# Mutating an antibody Fv against an archaeal GIY-YIG nuclease family protein

Target, a GIY-YIG nuclease family protein from Archaea (residues unprefixed): MEKDEIIKEIENRVNSAKEKKYTIWTIGITDNLKRRKKEHDNPKHWKDWKADTEEIARNVEKHFLDKRMKGDTGGGDTPNYVYIF

Starting Fv (heavy chain H: and light chain L:, each numbered sequentially): VH: EVQLVESGGGLVQPGGSLRLSCAASGFTSDFDYGHWVRQAPGKGLEWVASIFISLGLTSYADSVKGRFTISADTSKNTAYLQMNSLRAEDTAVYYCAREQFRIIGLSYYPAGMDYWGQGTLVTVSS VL: DIQMTQSPSSLSASVGDRVTITCRASQSIYDRLAWYQQKPGKAPKLLIYSASILQSGVPSRFSGSRSGTDFTLTISSLQPEDFATYYCQQIDDIPLTFGQGTKVEIK

This is the structural model for those sequences.
């Protein structure tokens, strides 16, 4: 997926939630969705997307950090998946 | 020694323009946010504008939208505030500030303006 | 916009007193609150971030706490150098609004 597609999907997800605030969400990027989801104890509200490149994943992450989502510490090598929870 | 130094303040007539600069020195890493905060004489603090430096994303207080423009030049480690169509109510000391993301638990996010300049006075008077 | 209501507007206290300043947010801001100290003619200085975490170099007599949308700055034993105006700021959403300030005067 391209940057603007993932951004729109994340915006739609946040705005469909009961509390429509970015600051309650955590965003991260990873090279392994299954491992990372398990490391967070399989969060109930987990959503993820595959970016076409690592650069796209990182730029999507930065976009939502600017909207004051919490960043997630830790990541994999060459991450091209974006997730929120 | 980390320093932020504002410049460009002064006396200007209503409808005039000024450009403020905020030069940073002594930082060993890039800033995450630049901010401008103003304080009218005898008044409290008012947030004016922010820039998320890595993406150049900007935000503005409603009172200055369309008149003020924040920017940054990372090669010069300097932020700017272009102020157009100035009004008497824009009279204030203008502070630049910087904000870095902080690690809090397993997350990181911006948590407050941890570096401030000395301020530069802008007076808008006929 | 998120409004920050700060009280009191001013107070006078003696050296050694315990001083308490409050801010109330008009909606939930979680822990996204900072406290600043400003001395006359000087820039603000960050004291507390994330509602309760003490900034490096700030004396341990300063502390912050949160109960829902109510936030408190406490000075456990007021010192002469604590004469200043104190501001809260929410950083949950733009505009990044400040409280109106509390002026602390030493008797």
């Amino acid at each position: 997926m391209e940057k603007d597609e993932i951004i729109k999907e994340i915006e739609n997800r946040v705005n469909s939630a009961k509390e429509k605030k970015y600051t309650i969400w955590t965003i991260g990027i990873t090279d392994n969705l299954k491992r990372r989801k398990k490391e967070h104890d399989n969060p109930k509200h987990w959503k993820d997307w595959k970016a076409d490149t690592e650069e796209i994943a990182r730029n999507v992450e930065k976009h939502f950090l600017d909207k004051r989502m919490k960043g997630d510490t830790g990541g994999g090598d060459t991450p091209n998946y974006v997730y929120i929870f | 020694e980390v320093q932020l130094v504002e410049s460009g303040g002064g006396l200007v007539q209503p409808g005039g323009s000024l450009r403020l600069s905020c030069a940073a020195s002594g930082f060993t890493s890039d800033f995450d946010y630049g901010h401008w905060v103003r304080q009218a004489p005898g008044k409290g603090l008012e947030w004016v504008a922010s820039i998320f430096i890595s993406l150049g994303l900007t935000s503005y207080a409603d009172s200055v939208k369309g008149r003020f423009t924040i920017s940054a030049d990372t090669s010069k480690n300097t932020a700017y505030l272009q102020m157009n169509s100035l009004r008497a109510e824009d009279t204030a000391v203008y502070y630049c500030a910087r904000e870095q993301f902080r690690i809090i638990g397993l997350s990181y996010y911006p948590a407050g303006m941890d570096y401030w300049g000395q301020g530069t006075l802008v007076t808008v008077s006929s | 916009d998120i409004q920050m209501t700060q009280s009191p507007s001013s107070l006078s206290a003696s050296v050694g007193d315990r001083v308490t300043i409050t801010c109330r947010a008009s909606q939930s801001i979680y822990d996204r609150l900072a406290w600043y100290q400003q001395k006359p003619g000087k820039a603000p200085k960050l004291l507390i971030y994330s509602a309760s975490i003490l900034q490096s170099g700030v004396p341990s007599r300063f502390s912050g706490s949160r109960s829902g949308t109510d936030f408190t700055l406490t000075i456990s034993s007021l010192q002469p150098e604590d004469f200043a105006t104190y501001y809260c700021q929410q950083i949950d959403d733009i505009p990044l609004t400040f409280g109106q300030g509390t002026k602390v005067e030493i008797k």

All structures and binding changes described here are computed predictions, not experimental observations.

## Variant 1: H:Y108I

Is the H:Y108I variant predicted to be a stronger binder than the incumbent, the starting Fv?

Prediction: No, weaker. In CDR-H3, H:Tyr108 hydrogen-bonds to target Glu61 and lies against Leu65, Gly71 and Asp72. Isoleucine keeps only the packing and backbone hydrogen bond with Gly71. New contacts elsewhere apparently cannot replace the ring's reach and its hydroxyl, and tyrosine stays.

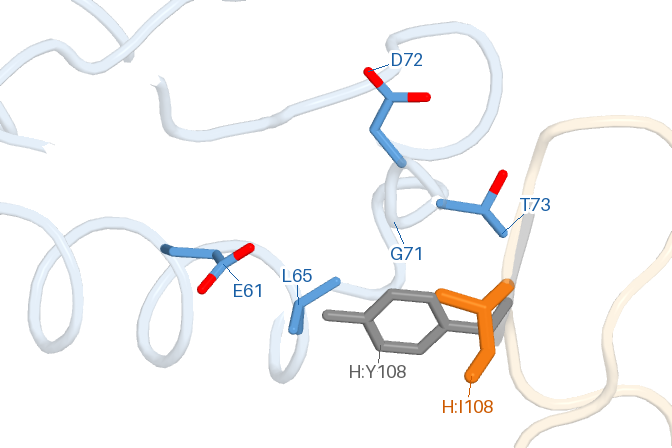
H:Y108I, with the old side chain in gray, the new one in orange, and target Glu61, Leu65, Gly71 and Asp72 in blue. Throughout, dashed lines are the polar contacts of just the one model drawn; the text counts only contacts that most of the models share.

## Variant 2: H:L57T

Is the H:L57T variant expected to bind the target less or more avidly than the incumbent?

Prediction: More avidly. H:Leu57 in CDR-H2 rests against target Asp66. Threonine preserves that contact and adds a hydrogen bond, while nearby H:Leu55 also comes to touch Asp66. A small hydroxyl-bearing residue probably suits this side of the carboxylate better than a hydrocarbon does. H:L57T is carried forward.

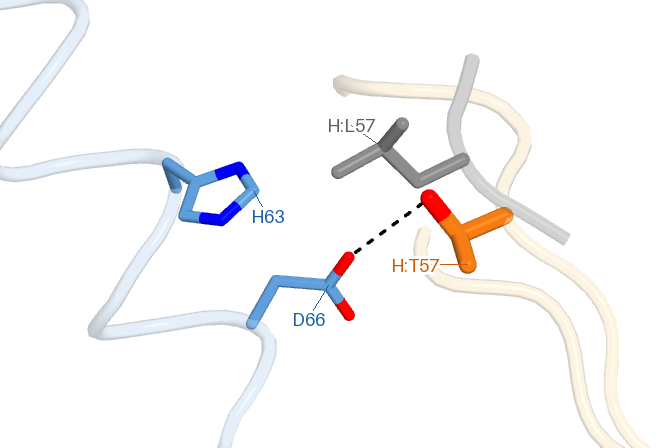
H:L57T beside target His63 and Asp66.

## Variant 3: L:I91V

True or false: compared with the incumbent, L:I91V changes predicted binding very little.

Prediction: False; binding improves. Both L:Ile91 and its replacement hydrogen-bond to target Arg68 through the CDR-L3 backbone. Valine is one carbon smaller, but the contacts are unchanged and do not explain the gain. L:I91V joins H:L57T in the incumbent.

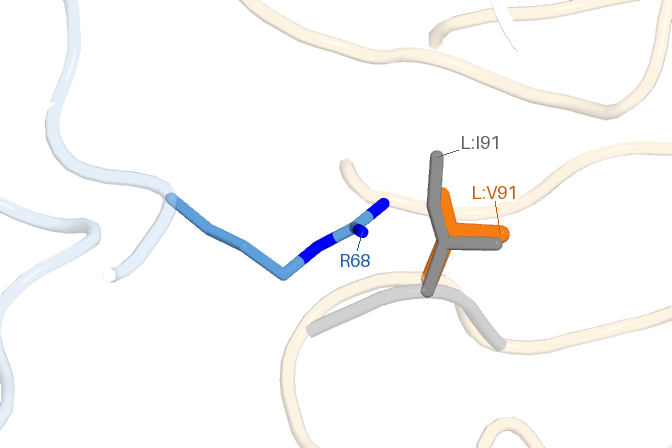
L:I91V with target Arg68.

## Variant 4: H:S107I

Is the H:S107I variant modelled as a stronger binder than the incumbent?

Prediction: No, about equivalent. Isoleucine leans on target Lys70, as H:Ser107 in CDR-H3 does. Elsewhere, H:Tyr33 gains a hydrogen bond to the backbone of target Leu65 and H:Leu106 reaches His40, yet these additions bring no clear benefit. Serine is retained.

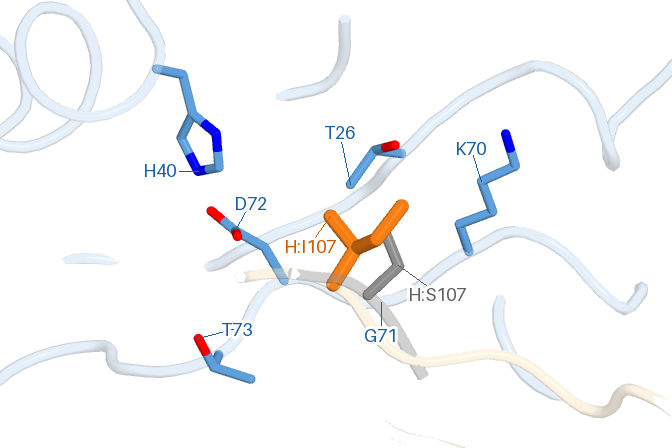
H:S107I among target Thr26, His40, Lys70 and Thr73.

## Variant 5: L:R32F

Is the L:R32F variant predicted to bind less or more avidly than the incumbent?

Prediction: About equally avidly. L:Arg32 in CDR-L1 hydrogen-bonds to the backbones of target Thr23 and Arg68, but also puts its positive charge near that of Arg68. Phenylalanine instead offers only packing, against Thr23 and Lys70. Losing the bonds and relieving the repulsion may roughly cancel. The incumbent keeps arginine.

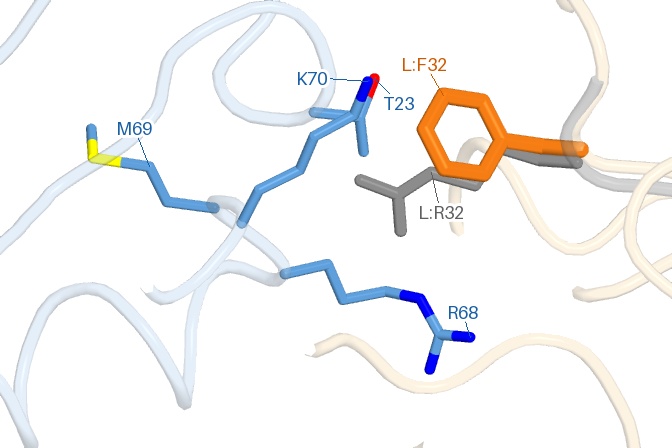
L:R32F with target Thr23, Arg68, Met69 and Lys70.

## Variant 6: L:Y30S

True or false: against the incumbent, L:Y30S makes very little difference to computed binding.

Prediction: True. L:Tyr30 in CDR-L1 hydrogen-bonds to target Glu19 and sits against Ile24, whereas serine merely grazes Ile24. The ring and its bond therefore seem to contribute little net benefit, perhaps because water serves Glu19 equally well. The mutation is not adopted.

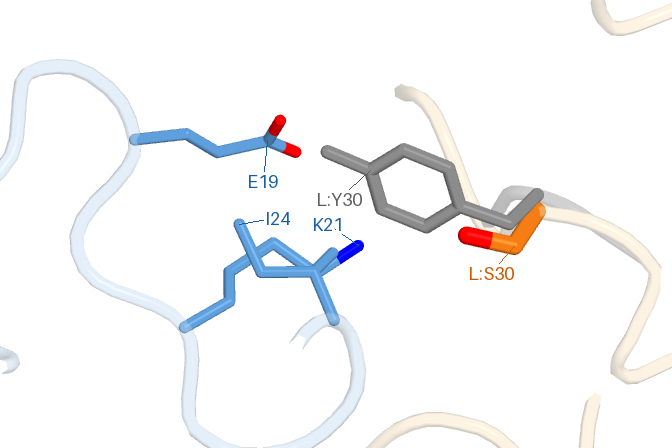
L:Y30S near target Glu19, Lys21 and Ile24.

## Variant 7: H:Y33F

Is the H:Y33F variant expected to be a stronger binder than the incumbent?

Prediction: Yes, stronger. H:Tyr33 in CDR-H1 hydrogen-bonds to both the backbone and the side chain of target Asp66. Phenylalanine lacks the hydroxyl and simply rests against that residue. Burying a hydroxyl means stripping water from it, and these bonds may not repay that cost, particularly as H:Thr57 already gives Asp66 a partner. H:Y33F is carried forward with H:L57T/L:I91V.

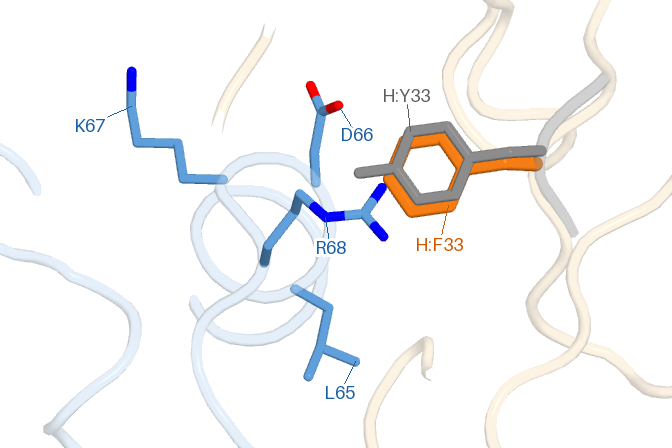
H:Y33F alongside target Leu65, Asp66, Lys67 and Arg68.

## Variant 8: L:I94P

Does the modelled L:I94P variant bind the target less or more avidly than the incumbent?

Prediction: About equally avidly. L:Ile94 in CDR-L3 has no persistent contact with the target, and proline only brushes Arg68. The position seems peripheral enough to accept proline's restricted backbone without consequence. Isoleucine remains.

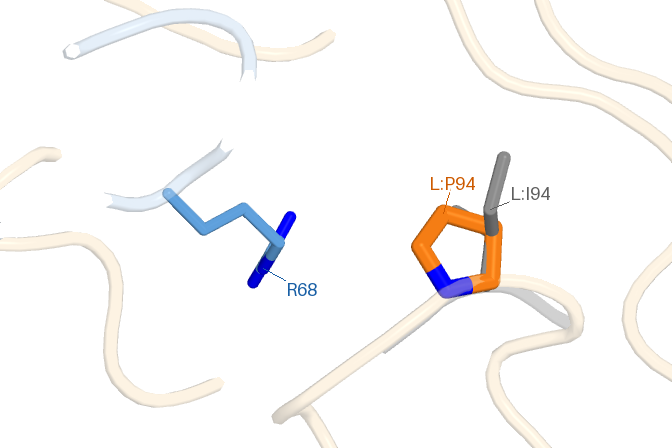
L:I94P and target Arg68.

## Variant 9: H:S107I

True or false: now that the incumbent carries H:Phe33, H:S107I changes predicted binding very little.

Prediction: True. Isoleucine again takes over serine's contact with target Lys70, and H:Leu106 again meets His40. The agreement across both backgrounds suggests that extra hydrophobic bulk earns little here. H:Ser107 stays.

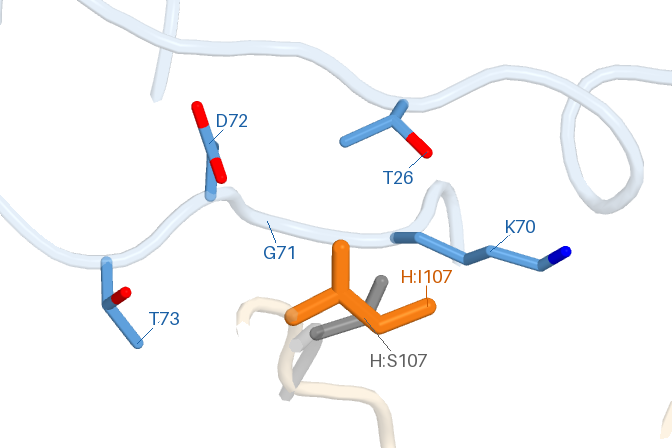
H:S107I with target Thr26 and the stretch from Lys70 to Thr73.

## Variant 10: H:S54A

Is the H:S54A variant computed to be a stronger binder than the incumbent?

Prediction: No, roughly equivalent. H:Ser54 in CDR-H2 makes only glancing contact with target Lys62, and so does alanine. The hydroxyl has no hydrogen-bond partner on the target, which probably makes it dispensable. The incumbent is unchanged.

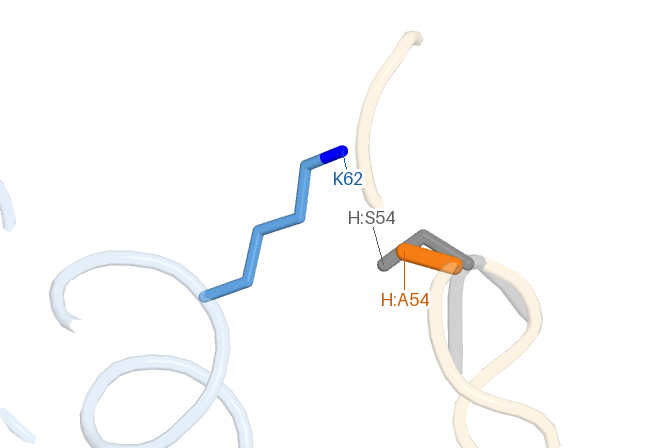
H:S54A next to target Lys62.

## Variant 11: L:V91Y

Should we expect the L:V91Y variant to bind less or more avidly than the incumbent?

Prediction: Less avidly. The backbone hydrogen bond from L:Val91 to target Arg68 disappears, and tyrosine hardly meets that residue. Arg68 also loses its contact with L:Leu96 and the bond from L:Arg32 to its backbone, while H:Ser107 parts from Lys70. The large ring probably disturbs the fit around Arg68. That reading matches the predicted order of valine, then isoleucine, then tyrosine. Valine is kept.

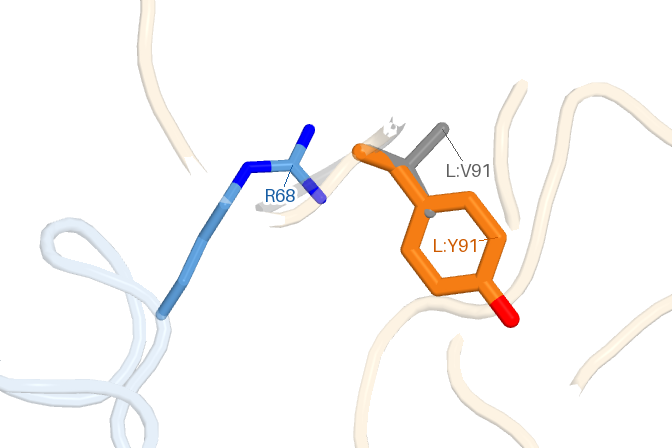
L:V91Y shown with target Arg68.

## Variant 12: H:F52N

True or false: relative to the incumbent, H:F52N leaves modelled binding almost unchanged.

Prediction: True. H:Phe52 in CDR-H2 spans target Lys62, Leu65 and Asp66. Asparagine touches only Asp66, but its amide forms a hydrogen bond there. The polar gain plausibly offsets the lost packing. Phenylalanine stays in place.

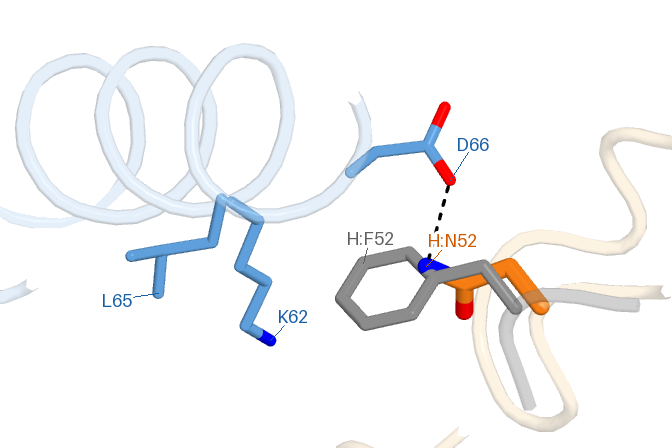
H:F52N with target Lys62, Leu65 and Asp66.

## Variant 13: H:S107T

Is the H:S107T variant predicted to bind more strongly than the incumbent?

Prediction: No, about the same. Threonine maintains the contact with target Lys70, although neighbouring H:Tyr108 loses its hydrogen bond to Glu61. This hints that the cost of H:Y108I involves lost ring packing and not that bond alone. Serine is retained.

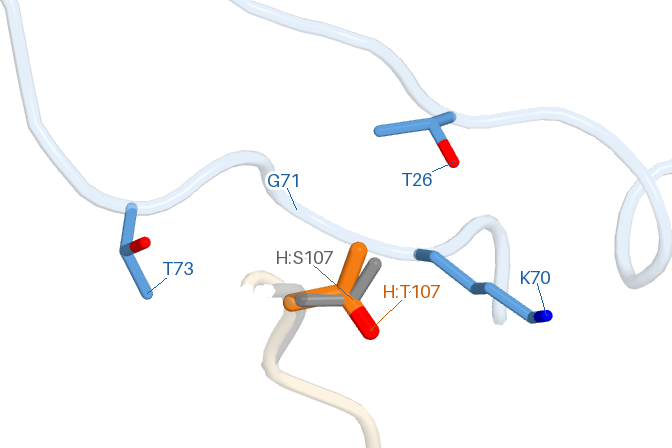
H:S107T near target Thr26, Lys70, Gly71 and Thr73.

## Variant 14: H:L55I

Is the H:L55I variant computed to bind less or more avidly than the incumbent?

Prediction: About equally avidly. H:Leu55 in CDR-H2 lies against target Lys62 and Asp66, and isoleucine covers the same pair. This part of the target helix appears indifferent to where the side chain branches. Leucine remains.

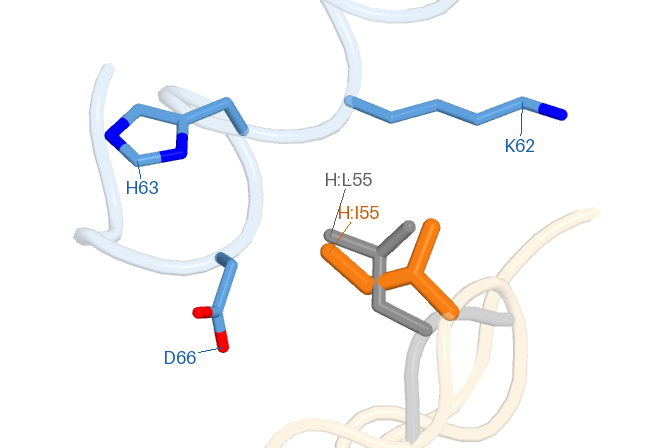
H:L55I beside target Lys62, His63 and Asp66.

## Variant 15: H:F33E

True or false: compared with the incumbent, H:F33E changes predicted binding very little.

Prediction: False; binding deteriorates sharply. Glutamate trades the packing of H:Phe33 against target Asp66 for a salt bridge with Arg68. Along the target helix, H:Phe31 loses Lys62, and both H:Phe52 and H:Phe101 lose Leu65. Meanwhile H:Leu106 picks up Glu39 and His40, and L:Arg32 approaches the similarly charged Lys70.

These scattered changes suggest a shifted pose. A carboxylate near Asp66 is probably repelled and costly to bury, and Arg68 already has a partner in H:Glu99. Phenylalanine is kept.

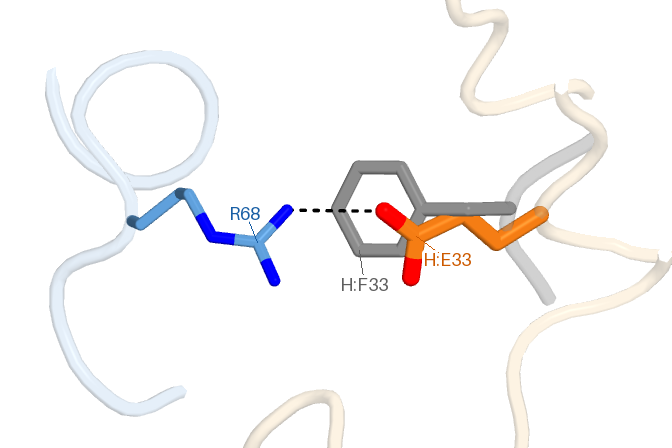
H:F33E with target Arg68, the old binder superimposed on the new pose.

## H:Y33F/H:L57T/L:I91V

The best design overall combines H:Y33F/H:L57T/L:I91V. It is predicted to bind far better than the starting Fv, and its interface is modelled with confidence.

Final sequence: VH: EVQLVESGGGLVQPGGSLRLSCAASGFTSDFDFGHWVRQAPGKGLEWVASIFISLGTTSYADSVKGRFTISADTSKNTAYLQMNSLRAEDTAVYYCAREQFRIIGLSYYPAGMDYWGQGTLVTVSS VL: DIQMTQSPSSLSASVGDRVTITCRASQSIYDRLAWYQQKPGKAPKLLIYSASILQSGVPSRFSGSRSGTDFTLTISSLQPEDFATYYCQQVDDIPLTFGQGTKVEIK

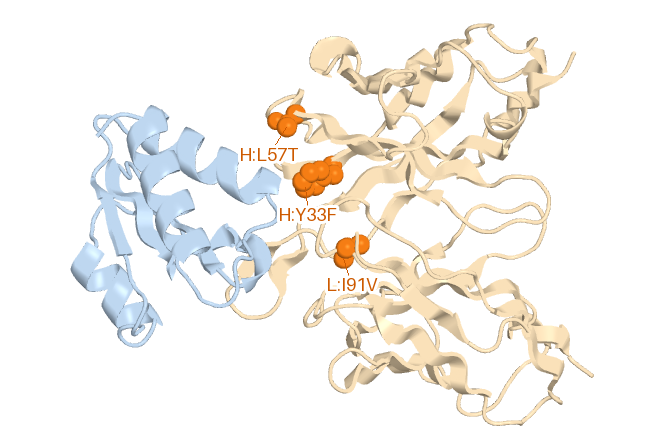
The whole final complex, with the target in pale blue, the binder in pale orange and the side chains of H:Y33F/H:L57T/L:I91V as orange spheres.

## What this target wants from a binder

Along the target helix bearing Lys62, Leu65 and Asp66, the predictions favor a largely nonpolar surface with a well-placed hydrogen-bond donor. H:Phe33 does better than tyrosine and far better than glutamate, while H:Thr57 supplies a small polar partner for Asp66. Between that helix and the strand at Gly71, they favor the long aromatic H:Tyr108 over isoleucine.

Around target Arg68, they favor compact L:Val91, whose backbone engages the arginine alongside L:Leu96 and the salt bridge from H:Glu99, though neither of those two is tested by mutation. The substitutions tried at H:Phe52, H:Ser54, H:Leu55, H:Ser107, L:Tyr30, L:Arg32 and L:Ile94 make little predicted difference.

The predictions argue against an acid in place of H:Phe33, a bulky ring in place of L:Val91 and removal of the H:Tyr108 ring. An added hydrogen bond or salt bridge seems worthwhile only when the surrounding packing survives.